# Minibinder variants against an Ignavibacterium pyrophosphokinase

The target was 2-amino-4-hydroxy-6-hydroxymethyldihydropteridine pyrophosphokinase from Ignavibacterium, an enzyme of folate biosynthesis. The site consisted of a helix bearing both charged and hydrophobic side chains, together with nearby loops and a little of one strand.

Target sequence: MSHEQHTAFIGIGSNLGNRIENIRKAVNLINETEGIQLLAVSSVYESLPFGNHNQQNFYNAVIKIQTNLTPFKLFELLKKFELMLGRIHRAHWGPREIDLDILLFNNLILSDDVLTLPHKEMHLRDFVLLPLAEIDRKVIHPVYKLTADQLLNKIKDRTIISKIDEKILKEEKEIG

Starting design, a helical minibinder of 64 residues: SEKEARAQRLIGLVLRILRLRAAEGGRLDADEFRDFFNDIARGNADEDAKEAAFRAAQREGLLR

All structures and effects were computed rather than measured, each outcome reflecting how a predicted interface was rated. Every mutant was made from the best design so far, and edits always refer to binder residues.

## 1. Arg42Gln

For Arg42Gln, the predicted binding verdict was unfavorable. Arg42, in a binder loop, had only grazed the target's Asp113 and Val114, yet with glutamine the binder could not be placed reliably. Losing a positive charge near an acidic loop may have mattered, though such faint contacts explained little. Arginine was kept.

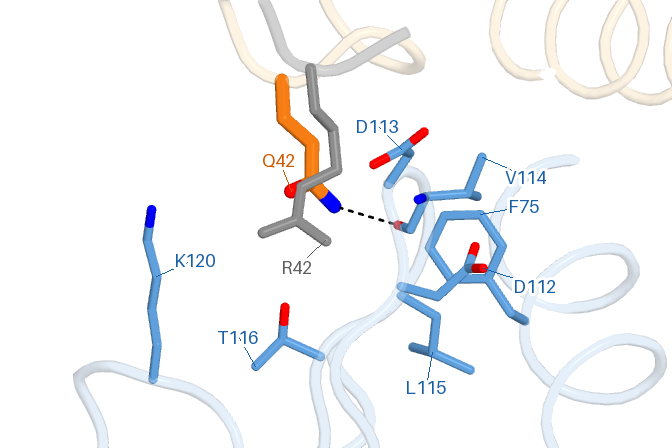
Arg42Gln, with the old side chain in gray, the new one in orange and target residues, including Asp113, Val114 and Thr116, in blue. Dashes in these pictures mark polar contacts in a single prediction; only those that persist from model to model count as bonds in the text.

## 2. Asn44Leu

Against the target, the Asn44Leu form was predicted to perform worse than the starting design. This loop asparagine had hydrogen-bonded to the backbone of target Asp113. A leucine side chain cannot make that bond, which may be why no dependable complex emerged. The edit was dropped.

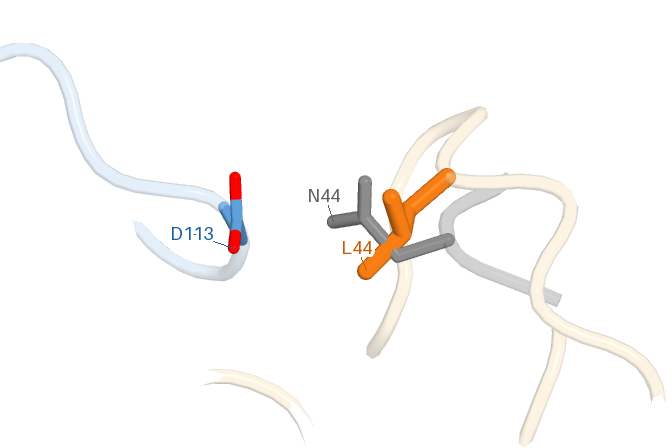
Asn44Leu beside the target's Asp113.

## 3. Asp35Glu

Introducing Asp35Glu lowered predicted binding. Asp35, on the binder's second helix, had rested against target Arg90, whereas the mutant's placement was uncertain. Glutamate keeps the charge and adds a methylene, so the extra reach or flexibility was a possible cause. Aspartate stayed.

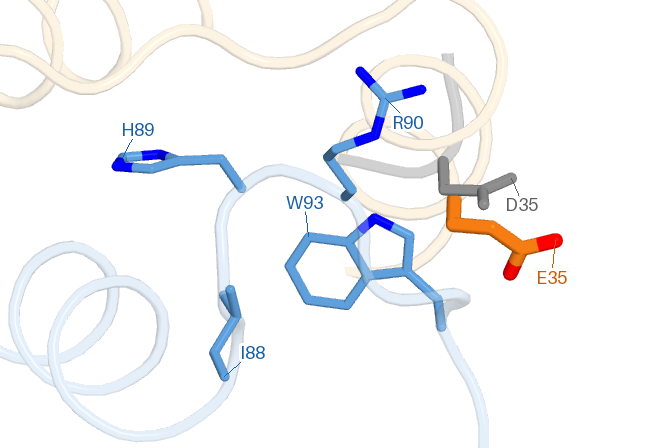
Asp35Glu with target residues Ile88, His89, Arg90 and Trp93.

## 4. Ala41Leu

The computed verdict on Ala41Leu was unfavorable. Ala41, on the second helix, had made only glancing contact with target Asp113, and the leucine version had no clear binding mode. A bulky hydrophobic group may have suited the space beside that carboxylate poorly. Alanine was retained.

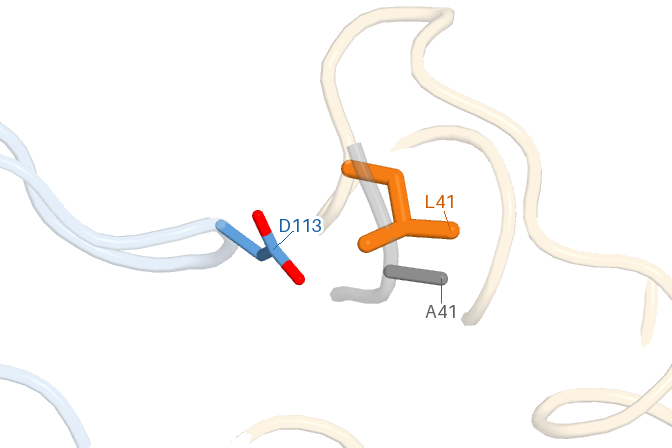
Ala41Leu near the target's Asp113.

## 5. Ile17Tyr

The Ile17Tyr form performed far worse than the starting design in the prediction. Ile17, on the first helix, had packed against target Glu76 and Lys79, whose side chains offer hydrocarbon surface below their charged tips. No trustworthy arrangement was found with tyrosine, suggesting that its ring was too large for that space. The edit was discarded.

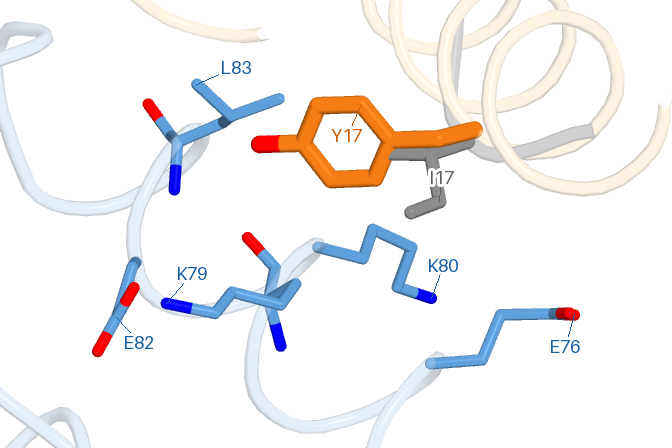
Ile17Tyr laid onto the earlier design's pose, among target residues including Glu76, Lys79 and Leu83.

## 6. Arg16Lys

Introducing Arg16Lys weakened modelled binding. Arg16, on the first helix, had lain against target Glu76 and formed a salt bridge with it, despite the nearby positive charge of target Lys73. Lysine left the docking unresolved and was not kept. Charge alone seemed insufficient, perhaps because arginine reaches farther and can pair its flat guanidinium group with a carboxylate.

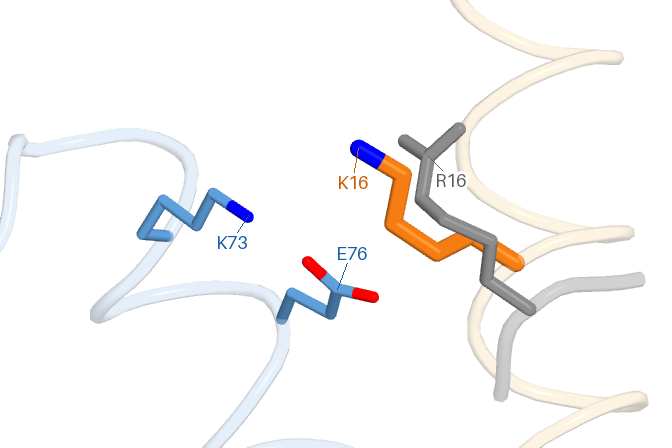
Arg16Lys with the target's Lys73 and Glu76.

## 7. Arg16Ser

For Arg16Ser, the predicted effect on binding was unfavorable. Serine has neither the length nor the charge to replace the salt bridge to target Glu76, and the mutant lacked a well-defined position. Any relief of repulsion from target Lys73 apparently failed to compensate. Arg16 remained.

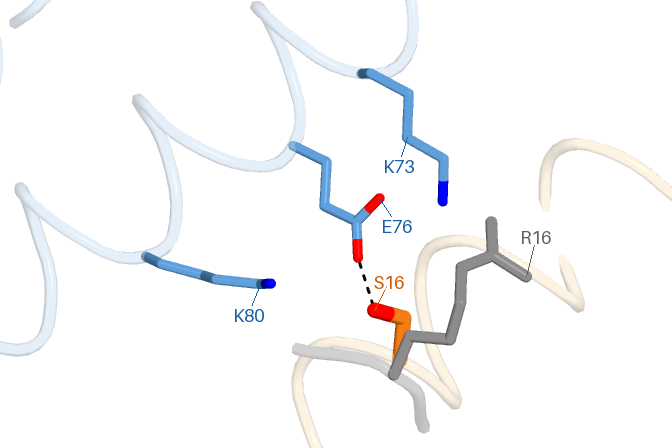
Arg16Ser with target residues Lys73, Glu76 and Lys80.

## 8. Ile40Leu

The Ile40Leu form was computed to bind less well than the starting design. Ile40, on the second helix, had nestled against target Phe75 and Lys79, but its isomer gave no reliable complex. Leucine is similarly hydrophobic and branches farther from the backbone, so shape probably mattered. The starting design still stood.

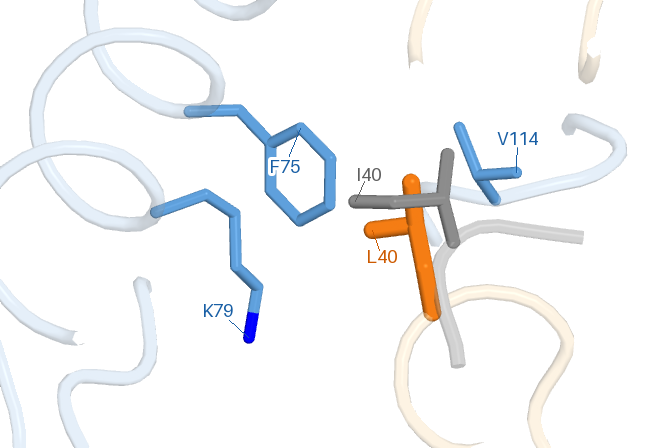
Ile40Leu against the target's Phe75, Lys79 and Val114.

## 9. Leu13Thr

Introducing Leu13Thr raised predicted binding by a large margin. Leu13, on the first helix, had touched target Phe75, Glu76 and Val114, while threonine touched only Val114. Farther along, binder Leu20 gained contact with target Glu76, and binder Arg21 with target Lys80. The smaller, more polar residue may have let the whole helix settle more comfortably. This mutant became the best design so far.

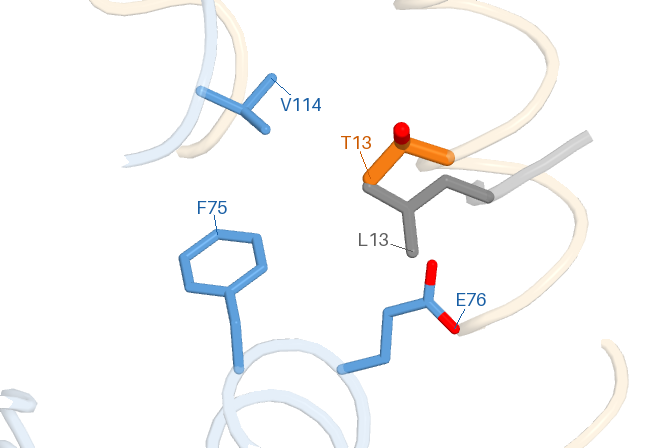
Leu13Thr with target residues Phe75, Glu76 and Val114.

## 10. Ile17Tyr on the Leu13Thr background

With Thr13 in place, the predicted verdict on Ile17Tyr was strongly unfavorable. Isoleucine had still been seated on target Glu76 and Lys79, and tyrosine again left the complex undefined. The same result on both backgrounds suggested a local limit on size. Ile17 was kept.

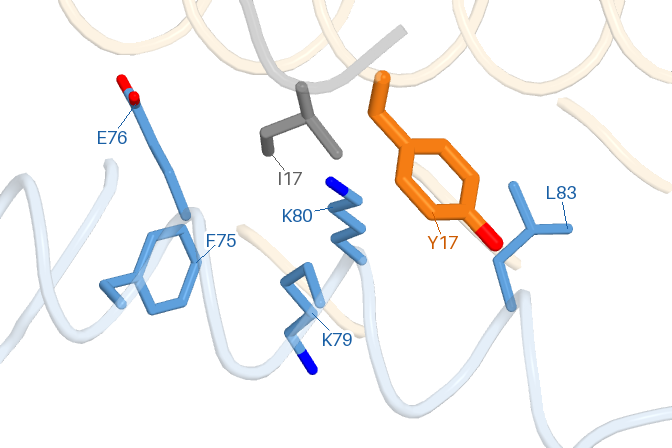
Ile17Tyr among the target's Phe75, Glu76, Lys79, Lys80 and Leu83.

## 11. Asp39Pro

The Asp39Pro form was predicted to perform far worse than the best design so far. Asp39, on the second helix, had formed a salt bridge with target Lys79 while lying near the like charge of target Glu82. With proline, no credible docking was obtained. Proline cannot make that bridge and lacks a backbone amide hydrogen, so it may also have distorted the helix. It was dropped.

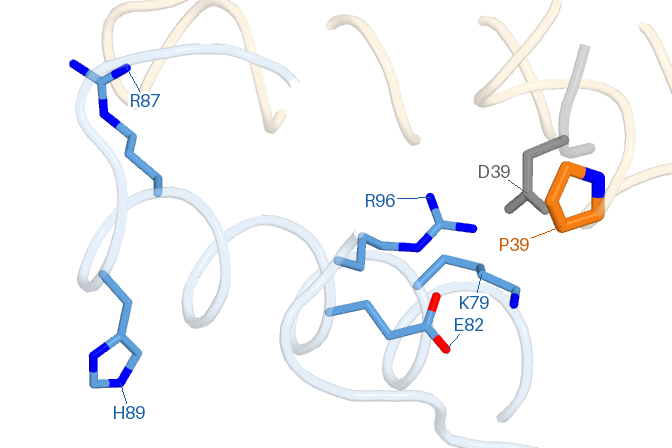
Asp39Pro near target residues including Lys79, Glu82 and Arg87.

## 12. Arg6Lys

Introducing Arg6Lys left predicted binding about the same. In the best design so far, Arg6 of the first helix leaned on target Asp113. Lysine preserved that contact and added a salt bridge without a clear benefit, suggesting that either positive side chain could serve. The edit was not carried forward.

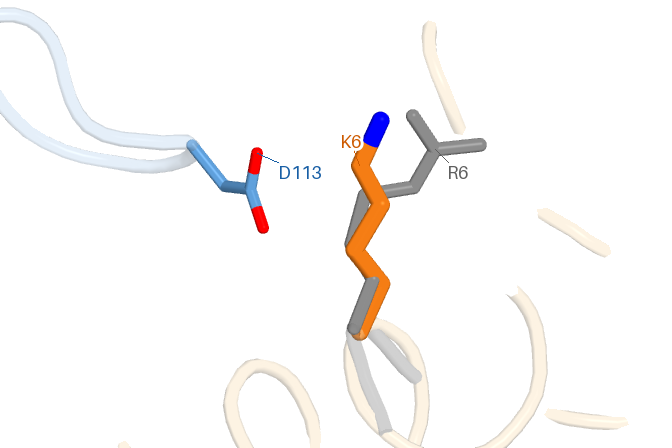
Arg6Lys beside the target's Asp113.

## 13. Ile40Met

For Ile40Met, the modelled binding verdict was unfavorable. Methionine met target Phe75, Lys79 and Val114, just as isoleucine had. Binder Asp35 gained contact with target His89, binder Asp39 formed a salt bridge to target Arg96, and binder Arg16 no longer sat near target Lys73. These changes did not explain the decline, although ordering a flexible methionine could have carried a cost. Ile40 stayed.

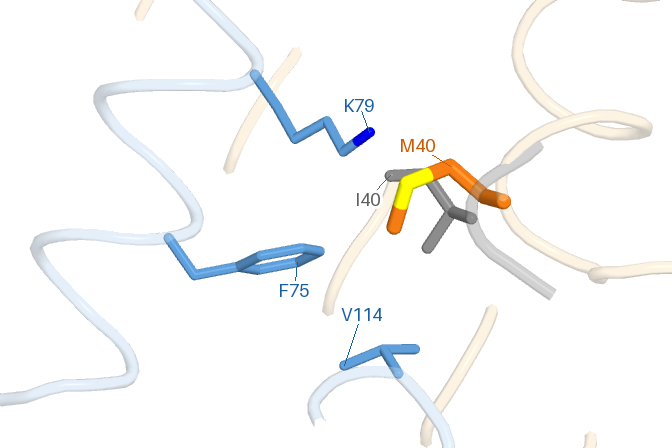
Ile40Met with the target's Phe75, Lys79 and Val114.

## 14. Asp39Tyr

The Asp39Tyr form outperformed the best design so far in the prediction. Aspartate had been paired with target Lys79 but close to the negative target Glu82. Tyrosine packed against and hydrogen-bonded to both, and also to target Arg87. Replacing repulsion with a neutral ring and hydroxyl plausibly outweighed the lost salt bridge.

Elsewhere, binder Ile17 reached target Lys80, binder Arg16 was no longer near target Lys73, and binder Ile40 lost touch with target Phe75. Leu13Thr + Asp39Tyr was carried forward.

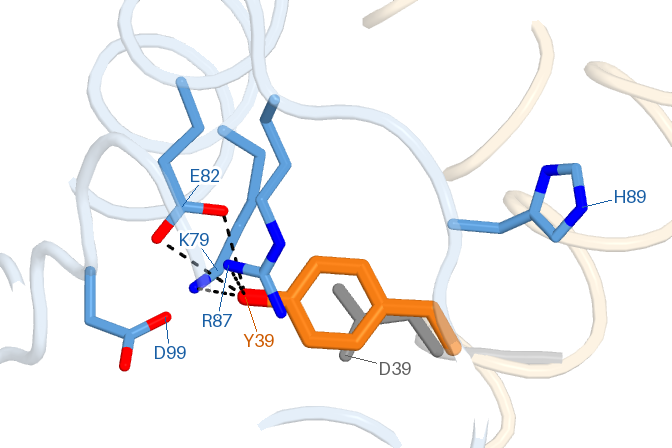
Asp39Tyr among target residues Lys79, Glu82, Arg87, His89 and Asp99.

## 15. Ala52Arg

The computed verdict on Ala52Arg was neutral. Neither side chain at this third-helix position made lasting contact with the target, which probably explained the tolerance. Binder Ile40 regained its contact with target Phe75, to no evident advantage. The edit was not adopted.

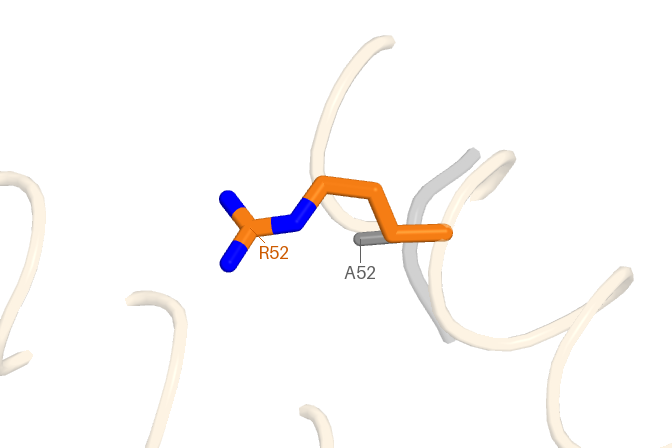
Ala52Arg, with no target residue close enough to be drawn.

## 16. Arg16Val

The Arg16Val form was predicted to bind far less well than the best design so far. Arginine had maintained its packing and salt bridge with target Glu76, whereas the mutant could not be positioned with any certainty. Short, uncharged valine cannot form that bridge, and its low helix propensity may have added to the loss. Arg16 was retained.

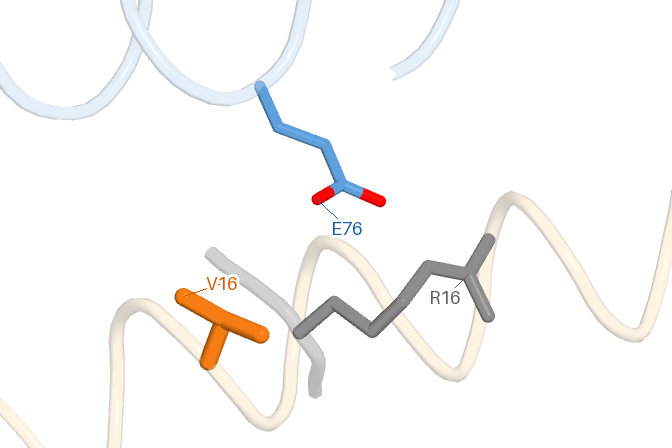
Arg16Val beside the target's Glu76.

## 17. Tyr39Trp

Introducing Tyr39Trp sharply lowered predicted binding. Tyrosine's hydrogen bonds to target Lys79, Glu82 and Arg87 all disappeared, and only the packing against Arg87 survived. An aromatic ring alone thus appeared insufficient, since the bulkier indole has no hydroxyl to both donate and accept hydrogen bonds. Tyr39 stayed.

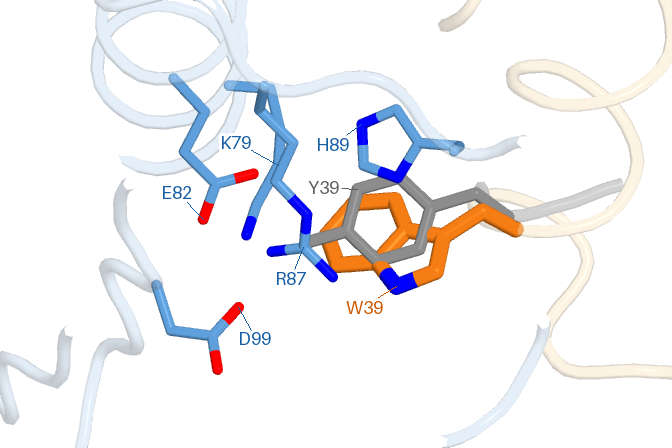
Tyr39Trp with target residues including Lys79, Glu82 and Arg87.

## 18. Asp35Ala

For Asp35Ala, the predicted binding verdict was neutral. Alanine rested on target His89 as aspartate had, so the carboxylate seemed dispensable. Taken with Asp35Glu, this hinted that a short side chain mattered more than charge, although the backgrounds differed. Aspartate was left in place.

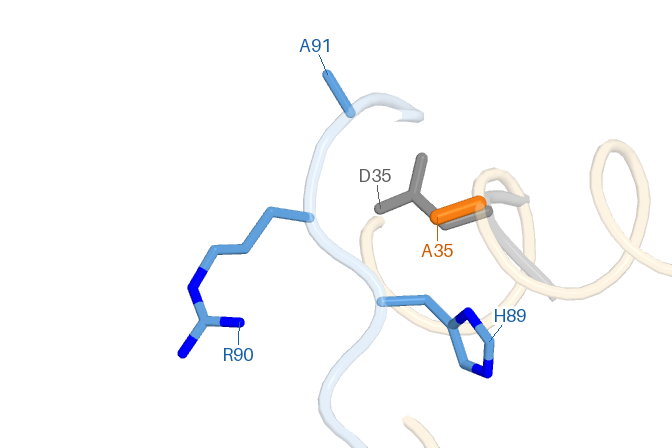
Asp35Ala near the target's His89, Arg90 and Ala91.

## 19. Arg21Tyr

Against the target, the Arg21Tyr form was predicted to perform better than the best design so far. Arg21, on the first helix, had stretched across target Lys80, Leu83 and Met84, and tyrosine kept the contacts with Leu83 and Met84. A neutral ring probably suited that hydrophobic patch better than a positive charge beside a lysine. Binder Ile17 lost contact with target Lys80, and binder Arg16 again lay near target Lys73. The edit was kept.

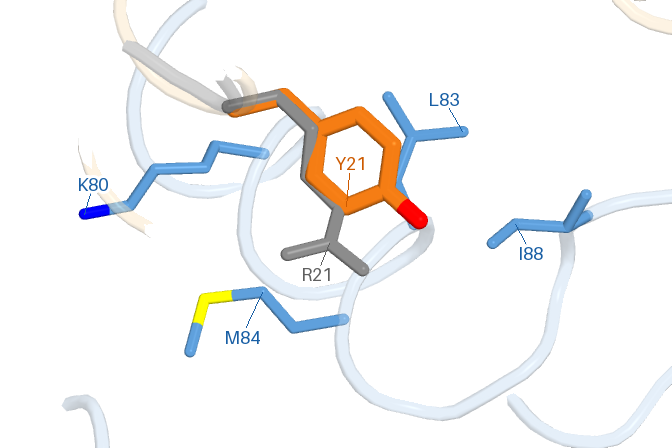
Arg21Tyr with target residues Lys80, Leu83, Met84 and Ile88.

## The resulting design

The best design overall was Leu13Thr + Arg21Tyr + Asp39Tyr. Its predicted binding was far better than that of the start, and its interface was modelled with confidence.

Final sequence: SEKEARAQRLIGTVLRILRLYAAEGGRLDADEFRDFFNYIARGNADEDAKEAAFRAAQREGLLR

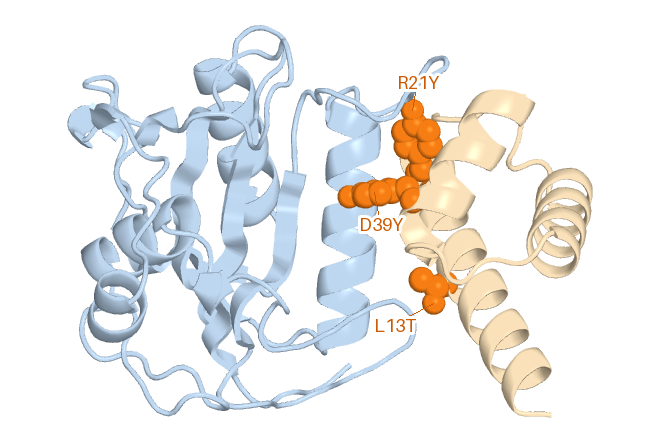
The whole final complex, with the target in pale blue, the binder in pale orange and the side chains that differ from the start as orange spheres.

## What this target wanted from a binder

Along the binder's first helix, the predictions favored arginine at position 16, paired with target Glu76, over lysine, serine or valine. They preferred compact isoleucine to tyrosine at 17, against target Glu76 and Lys79, and tyrosine to arginine at 21, on target Leu83 and Met84. Threonine was strongly favored over leucine at 13, perhaps indirectly, since it made no steady contact in the final complex.

On the second helix, they favored tyrosine at 39, hydrogen-bonded among target Lys79, Glu82 and Arg87, and isoleucine at 40, against target Lys79 and Val114. In the following loop, arginine was preferred to glutamine at 42, where it ultimately hydrogen-bonded to target Thr116 and the Val114 backbone, and asparagine to leucine at 44.

Other binder residues contributed contacts but were never varied. Arg9 and Glu24 formed salt bridges to target Asp113 and Lys80 respectively, while binder Leu20 and Phe36 packed along the target helix.

The predictions argued against proline or tryptophan at binder position 39, leucine or methionine at 40, leucine at 41 and glutamate at 35. They tolerated lysine at 6, alanine at 35 and arginine at 52. At the central positions, matching charge or hydrophobicity was not enough: modelled binding appeared to depend on each side chain's shape and on where it placed its polar groups.